# Designing a nanobody against a Deefgea BTB domain-containing protein

The target is a BTB domain-containing protein from Deefgea.

Target sequence, possibly a single domain: MAEIKLKRTTWRGAILLEGTEPLMVKVSQASENQLELTSPNALPLDVVMRFYLDVLDASRKNHEYIPMKVKVAESVLVASAHVFRSKLKITQIDEKPLAMLKTALDALN

Starting nanobody, numbered sequentially along the chain: QVQLQESGGGLVQAGGSLRLSCAASGSILGVIKFTWYRQAPGKQREWVATMLGGIAIGYASSVEGRFTLSRDNAKNTVYLQMNSLKPEDTAVYYCNLLRYGGGYWGQGTQVTVSS

Predicted structure:
């Protein structure tokens, strides 16, 4: 059975917008094919974007960055917190990065 | 607390090269990213390049292909190699370090490129 359950995380990540400074985000939930995150700025809808997910390696000493491509499926402004909460679909992830993501997800409770 | 020390600025002729250093002193535990910015007089601060951990992930379009990030893990120092310098690269260059709990800025290093 494919894993579709979102797990809660305290991860962070970077969204790369072409030619501009990467946008740092907080990843609140994740699965093998979805991310839920908050960001200080609105994200473009229906645009495939590069993303790096910041996780710790097995030694828990070093940050590892998992590259993937994502697209915003849903986004809402949380006015009380002045952040945007967005659900992203992982549209492309290579074999080694996917294995890293699965390992990181398995380390969560 | 982390203290940042930029160095390597100076005066150089157009077409020349400089290497900027950003040395972190103190603990780098929880460091998320290093970023170089620059600011010319009377202009807004401009993003130049970003490194996550040890991976250069992005450059501003105006410097891509000419500037290169690198890191010396033993010295906790990030470098910005600047080649093919142009007068429009003239600015104060600042390094910024982001970790959980906040960001830290250096004092800046002046880069002046003469025509």
């Amino acid at each position: 059975m494919a894993e579709i359950k979102l797990k809660r995380t305290t991860w962070r990540g970077a969204i790369l917008l072409e030619g501009t400074e990467p946008l740092m985000v907080k990843v609140s939930q994740a699965s093998e094919n979805q991310l839920e995150l908050t960001s200080p700025n609105a994200l473009p809808l229906d645009v495939v974007m590069r993303f790096y997910l910041d996780v710790l390696d097995a030694s828990r000493k070093n940050h590892e960055y998992i590259p993937m491509k994502v697209k915003v499926a849903e986004s809402v402004l949380v006015a009380s917190a002045h952040v945007f909460r967005s659900k992203l679909k992982i549209t492309q992830i290579d074999e080694k990065p996917l294995a890293m993501l699965k390992t990181a997800l398995d380390a969560l409770n | 607390q982390v203290q940042l020390q930029e160095s390597g600025g100076g005066l150089v002729q157009a077409g020349g090269s400089l290497r900027l250093s950003c040395a972190a002193s103190g603990s780098i535990l929880g460091v998320i990213k290093f970023t170089w910015y620059r600011q010319a007089p009377g202009k807004q601060r401009e993003w130049v390049a970003t490194m996550l951990g040890g991976i250069a992930i992005g450059y501003a379009s105006s410097v891509e292909g000419r500037f290169t990030l690198s890191r010396d893990n033993a010295k906790n120092t990030v470098y910005l190699q600047m080649n093919s310098l142009k007068p429009e690269d003239t600015a104060v260059y600042y390094c910024n370090l982001l970790r959980y709990g906040g960001g830290y800025w250096g004092q800046g290093t002046q880069v002046t490129v003469s025509s």

All structures and binding outcomes here are computational predictions, not measurements.

## Around CDR2

By the model's reckoning, the T50I variant is a much weaker binder than the parent sequence, meaning the best design so far (here, the starting one). T50, in the binder's CDR2, rests against P22 in a target loop. Isoleucine keeps threonine's branching but trades its hydroxyl for a larger hydrocarbon group, and the binder can no longer be placed reliably on the target. The site may be short of room, or may need the hydroxyl.

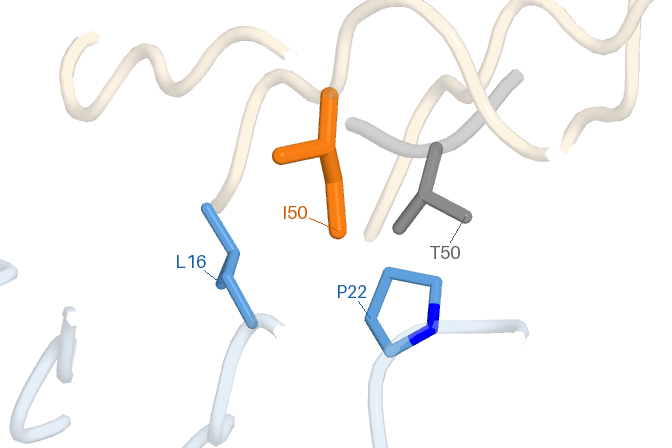
T50I near target L16 and P22, with the old side chain in gray, the new one in orange and target residues in blue. Throughout, dashed lines are the polar contacts of just the one model drawn; the text follows the consensus of the predictions, so the two can differ.

The short version for T50L: likely worse binding. The predicted loss is smaller than with isoleucine, but the threonine contact with target P22 again gives way to an uncertain binding position. Moving the branch point does not solve the problem, which suggests that a larger, purely hydrophobic side chain suits this spot poorly.

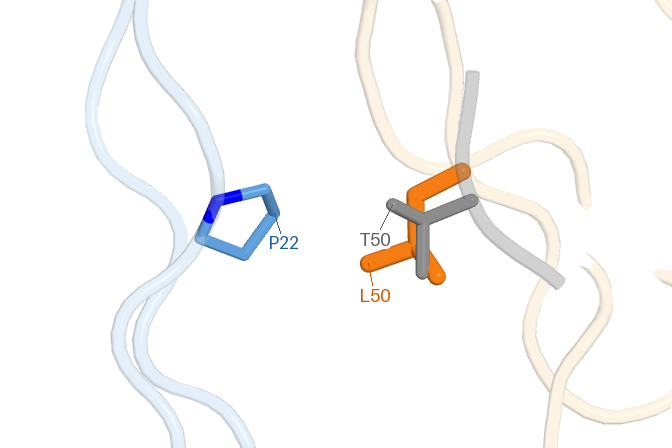
T50L beside target P22.

The binder with L98M should bind the target about as avidly as the parent sequence. Neither leucine nor methionine at this CDR3 position makes a lasting target contact, so exchanging one hydrophobic side chain for another plausibly matters little. L98 stays.

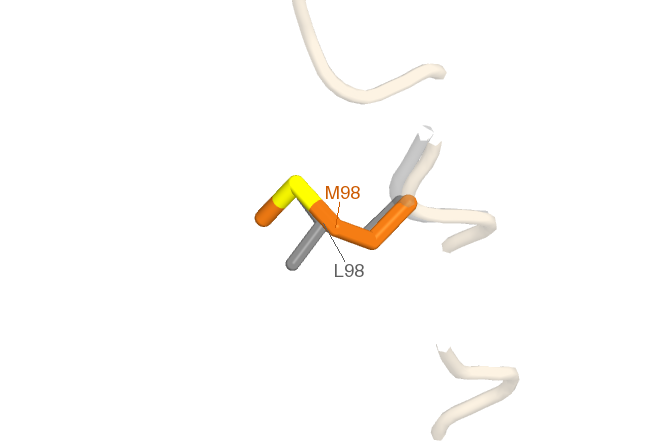
L98M, with the old binder laid onto the new pose and no target residue close enough to draw.

With T50D/L52M, the binder is predicted to hold the target far less firmly. In the parent sequence, T50 meets target P22, and L52, also in CDR2, lies against target Y52 and Y65. The variant has no dependable pose. Aspartate could be costly because it brings a negative charge near a nonpolar proline and the acidic target E21, but its effect cannot be separated from the methionine's.

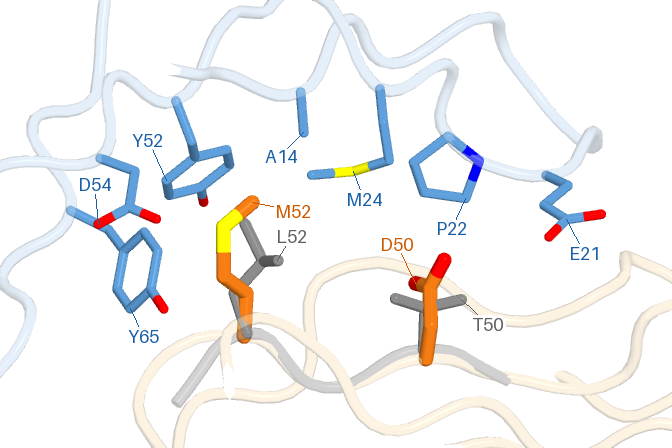
T50D/L52M laid onto the earlier design's pose, near target residues including E21, P22, Y52 and Y65.

Consider G30F/T50R. Relative to the parent sequence, the predicted affinity of this binder is sharply lowered. G30, in CDR1, only grazes target H63, while T50 sits against target P22. Both replacements add considerable bulk, and the model cannot settle on a complex. The earlier results at position 50 make arginine a suspect, though phenylalanine may contribute.

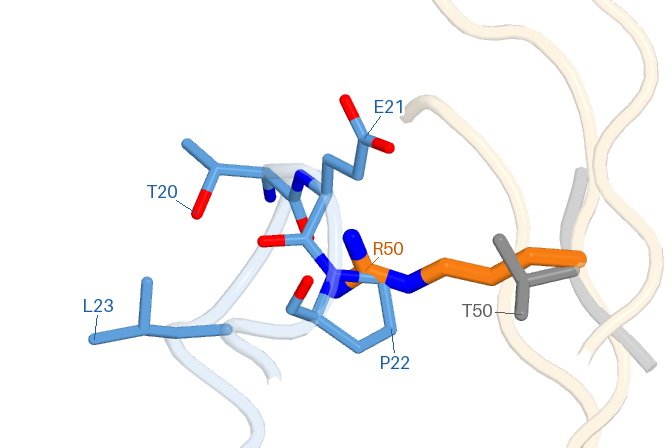
T50R laid onto the earlier design's pose, near target T20, E21, P22 and L23.

In the event of G58Q, affinity for the target will probably increase. Glycine at this CDR2 position has no steady contact. Glutamine reaches target L16 and forms hydrogen bonds to the backbone of target L17 and T20. A long side chain ending in an amide is well suited to a loop's exposed peptide groups, which may explain the gain.

The neighbours adjust too: binder L52 gains target A14 and L16, binder A56 gains target Y52, and binder I57 leaves target P22 and Y52. This design becomes the parent sequence.

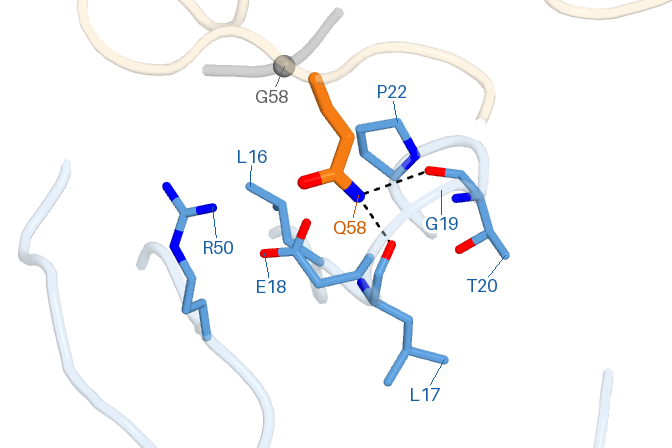
G58Q beside the target stretch from L16 to T20, along with P22 and R50.

By the model's reckoning, the L52K/Y100R variant is a far weaker binder than the parent sequence. Binder L52 had nestled against target A14 and L16, while Y100 in CDR3 contacted target R12 and H63 and hydrogen-bonded to target D54. No trustworthy pose remains. Lysine brings charge to a hydrophobic patch, and arginine brings positive charge toward target R12, so either or both could be responsible.

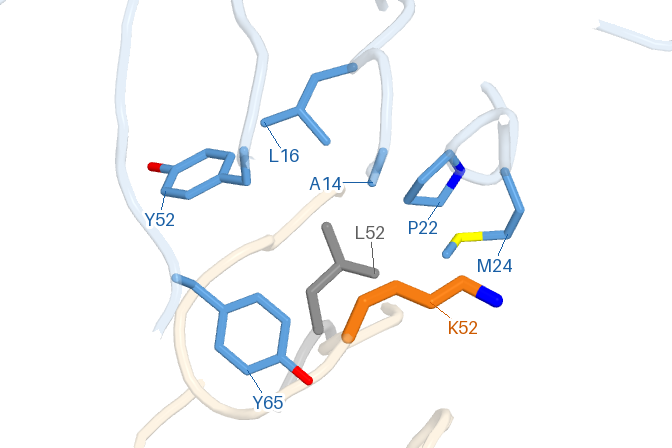
L52K among target A14, L16, P22, M24, Y52 and Y65.

## The margins of the interface

The short version for G30N: likely better binding. In the current parent sequence, G30 has no consistent contact. Asparagine lies against target N62, hydrogen-bonds to it, and also bonds to the backbone of target H63. As at position 58, an amide seems to give polar groups on the target a partner that glycine's lack of a side chain left missing. Elsewhere, binder L52 trades target L16 for M24, and binder Q58 picks up target P22. G30N is carried forward.

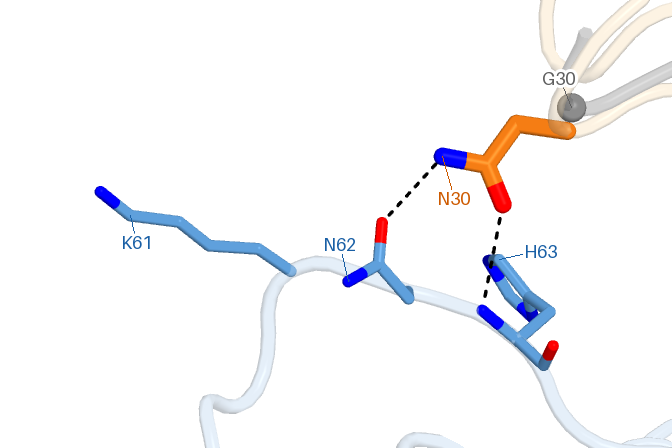
G30N beside target K61, N62 and H63.

The binder with A56G should bind about as avidly as the parent sequence. Alanine in CDR2 leans on target Y52, whereas glycine only brushes target L16, R50 and Y52. Binder L52 regains target L16, which might offset the missing methyl group. With no predicted advantage, A56 is retained.

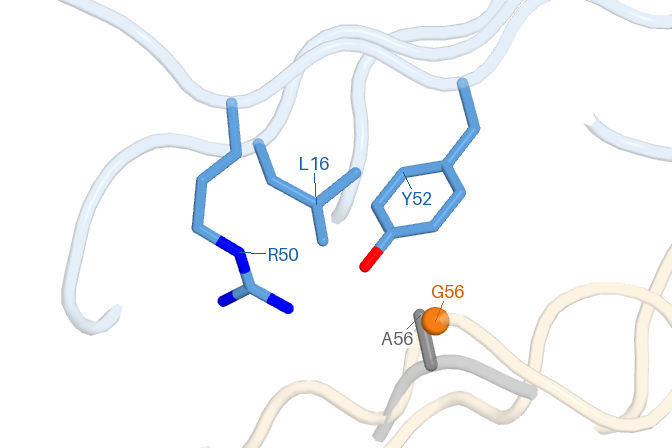
A56G near target L16, R50 and Y52.

With I57E/G101D, the binder is expected to hold the target more firmly. Neither position 57 in CDR2 nor position 101 in CDR3 has a steady target contact before or after, so contacts do not explain the gain. Both replacements add negative charge, which could act at a distance or alter the binder's own loops. Neither can be credited alone, and both enter the parent sequence.

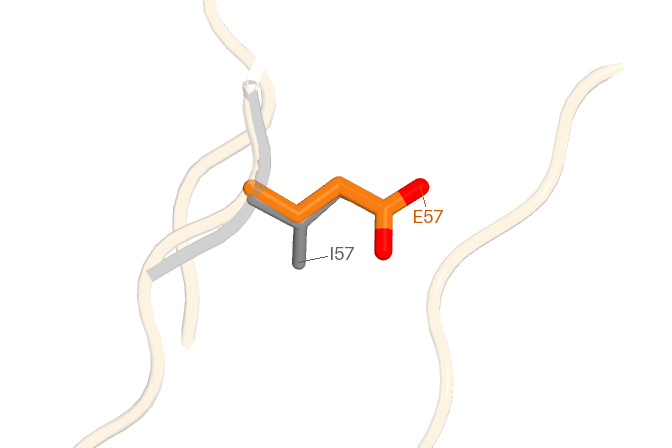
I57E, with no target residue close enough to draw.

## CDR1 and its neighbouring loops

Consider K33V/L98Y. Relative to the parent sequence, computed affinity is greatly lowered. K33 in CDR1 forms a salt bridge with target E21 and lies along target M24. Valine keeps only the M24 contact. Tyrosine at position 98, where leucine made no steady contact, now touches target R12 and M24 and hydrogen-bonds to R12.

Binder N30 and V31 gain backbone hydrogen bonds with target Y65, but binder W47 loses target P22 and binder L52 loses target A14 and M24. New contacts evidently do not guarantee a better prediction. The missing salt bridge is a plausible cause, although the bulky tyrosine may also disturb the fit.

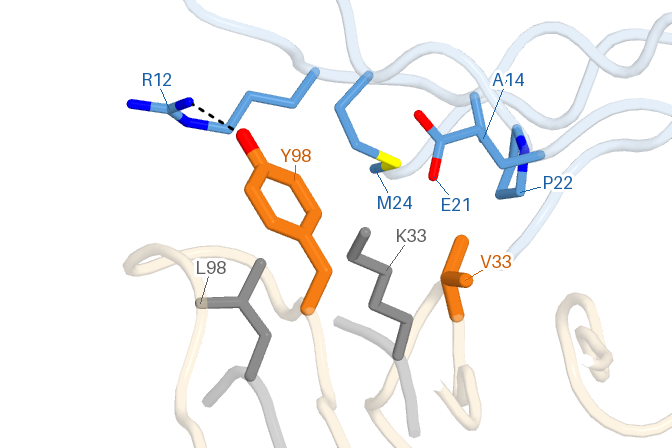
K33V/L98Y near target R12, A14, E21, P22 and M24.

In the event of L29S, affinity will probably stay put. Neither side chain at this CDR1 position engages the target steadily, consistent with its tolerating a change from hydrophobic to small and polar. Binder E64 comes close to the like-charged target E18, with no evident overall penalty. The parent sequence keeps L29.

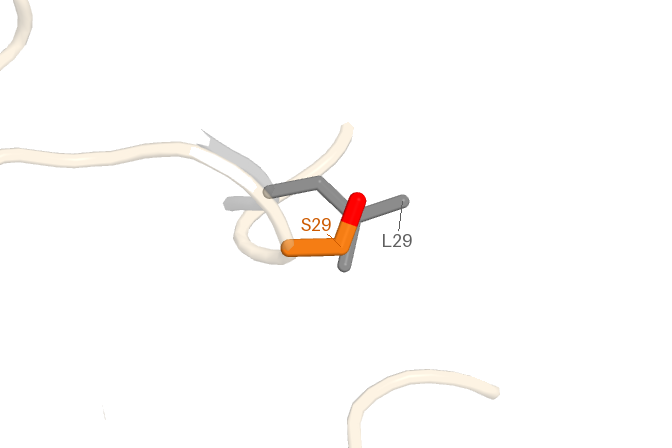
L29S, with no target residue near enough to show.

By the model's reckoning, the V31T/K33V variant is a much weaker binder than the parent sequence. Position 31 in CDR1 has no stable contact as either residue, while V33 again keeps target M24 and gives up the salt bridge to target E21. Binder N30 loses its bond to the target H63 backbone, binder L52 loses target M24 and Y65, and binder E64 approaches target E18. Both designs containing K33V fare badly, which points toward the lysine's charge, though this replacement is never tested alone.

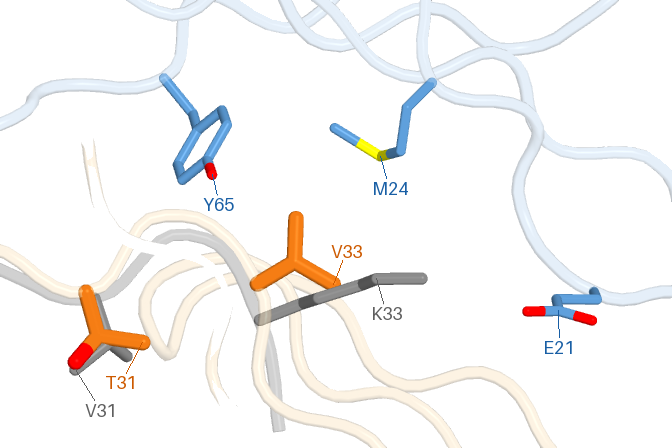
V31T/K33V with target E21, M24 and Y65.

The short version for I32M/G53D: likely worse binding. In CDR1, methionine preserves isoleucine's contact with target R12, but the residue's backbone hydrogen bond with target Y65 disappears. In CDR2, aspartate presses against target H63 and Y65, where glycine only skimmed Y65.

Binder N30 and Y100 both lose hydrogen bonds to target H63, binder L52 leaves target M24, and binder E64 again nears target E18. One reading is that the pair disturbs the hydrogen bonding along this target strand, with neither replacement singled out.

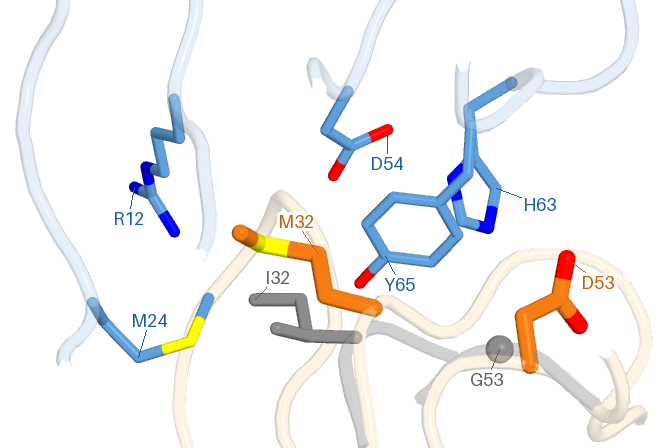
I32M/G53D near target R12, M24, D54, H63 and Y65.

The binder with T35S/Y100R should bind less avidly than the parent sequence. T35 in CDR1 has only a faint contact with target E21, and serine has no steady one. Y100 lies against target D54 and H63 and hydrogen-bonds to both. Arginine still touches H63, but loses those bonds and sits near the positive target R12. Binder I32 gains contact with target H63, while binder N30 loses its bond to that residue's backbone. Lost hydrogen bonds and charge repulsion are reasonable explanations, although serine may share the cost.

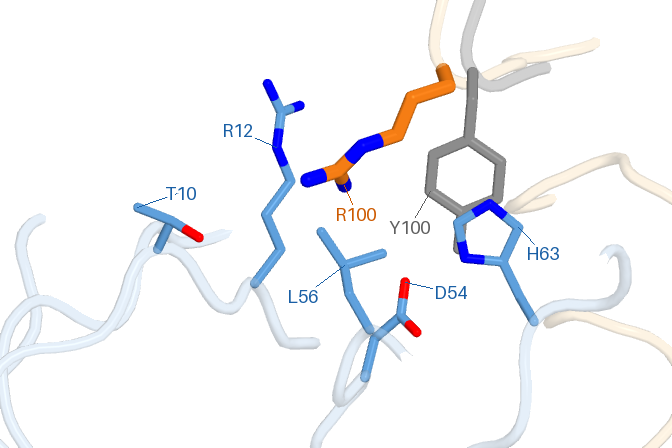
Y100R near target T10, R12, D54, L56 and H63.

With N30R/T50R, the binder is predicted to hold the target far less firmly. The replacements remove the asparagine that meets target N62 and the H63 backbone, and the threonine that meets target P22. The resulting complex is too uncertain to read contacts from. Every design altering T50 has had this difficulty, so the result says little about arginine at position 30 by itself.

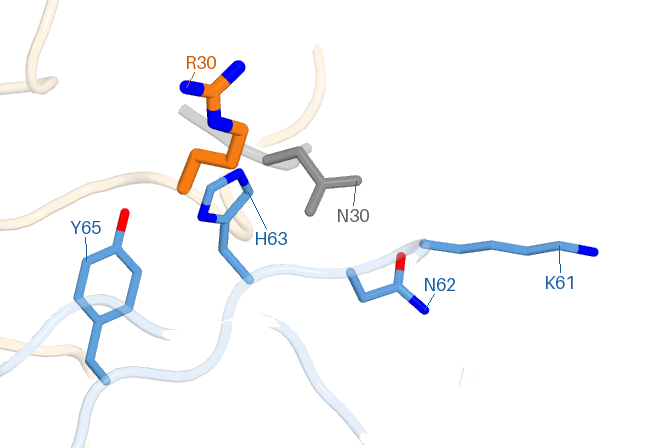
N30R near target K61, N62, H63 and Y65.

## The whole interface

The best design carries G30N/I57E/G58Q/G101D. It is predicted to bind far better than the starting nanobody, and its interface is modelled with confidence.

Final sequence: QVQLQESGGGLVQAGGSLRLSCAASGSILNVIKFTWYRQAPGKQREWVATMLGGIAEQYASSVEGRFTLSRDNAKNTVYLQMNSLKPEDTAVYYCNLLRYDGGYWGQGTQVTVSS

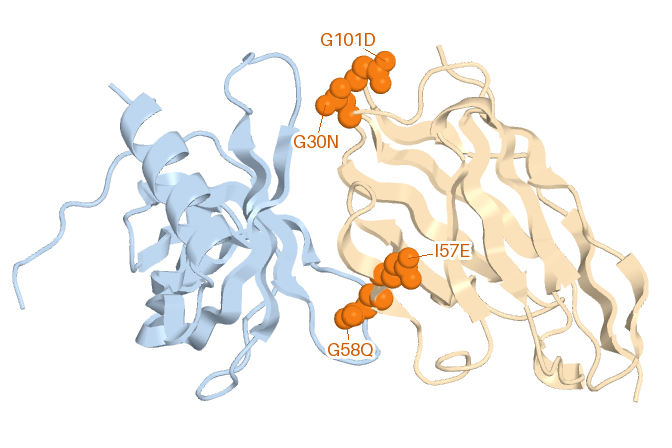
The final complex, with the target in pale blue, the binder in pale orange and side chains that differ from the start as orange spheres.

At the target loop spanning L17 to P22, the predictions favor keeping binder K33 to pair with target E21, framework Y37 to hydrogen-bond to E21, and framework W47 to cover target G19 through P22. The two framework residues are untested by replacement. Small, polar T50 suits the spot beside target P22, and the amide of Q58 suits the backbone of target L17 and T20.

On the target strands, the predictions favor hydrophobic L52 against target A14, L16, M24, Y52 and Y65, supported by binder I55 and A56. Binder I32 supplies a backbone bond to target Y65, Y100 offers an aromatic ring and hydroxyl to target D54 and H63, and N30 presents an amide to target N62 and the H63 backbone. Acidic E57 and D101 are favored as a pair, for reasons the contacts leave open.

The clearest change to avoid is a larger hydrophobic side chain at binder position 50. Designs with charge at 50 or 52, valine at 33, arginine at 100, or I32M/G53D are also predicted to bind worse, though that evidence comes only from combined replacements.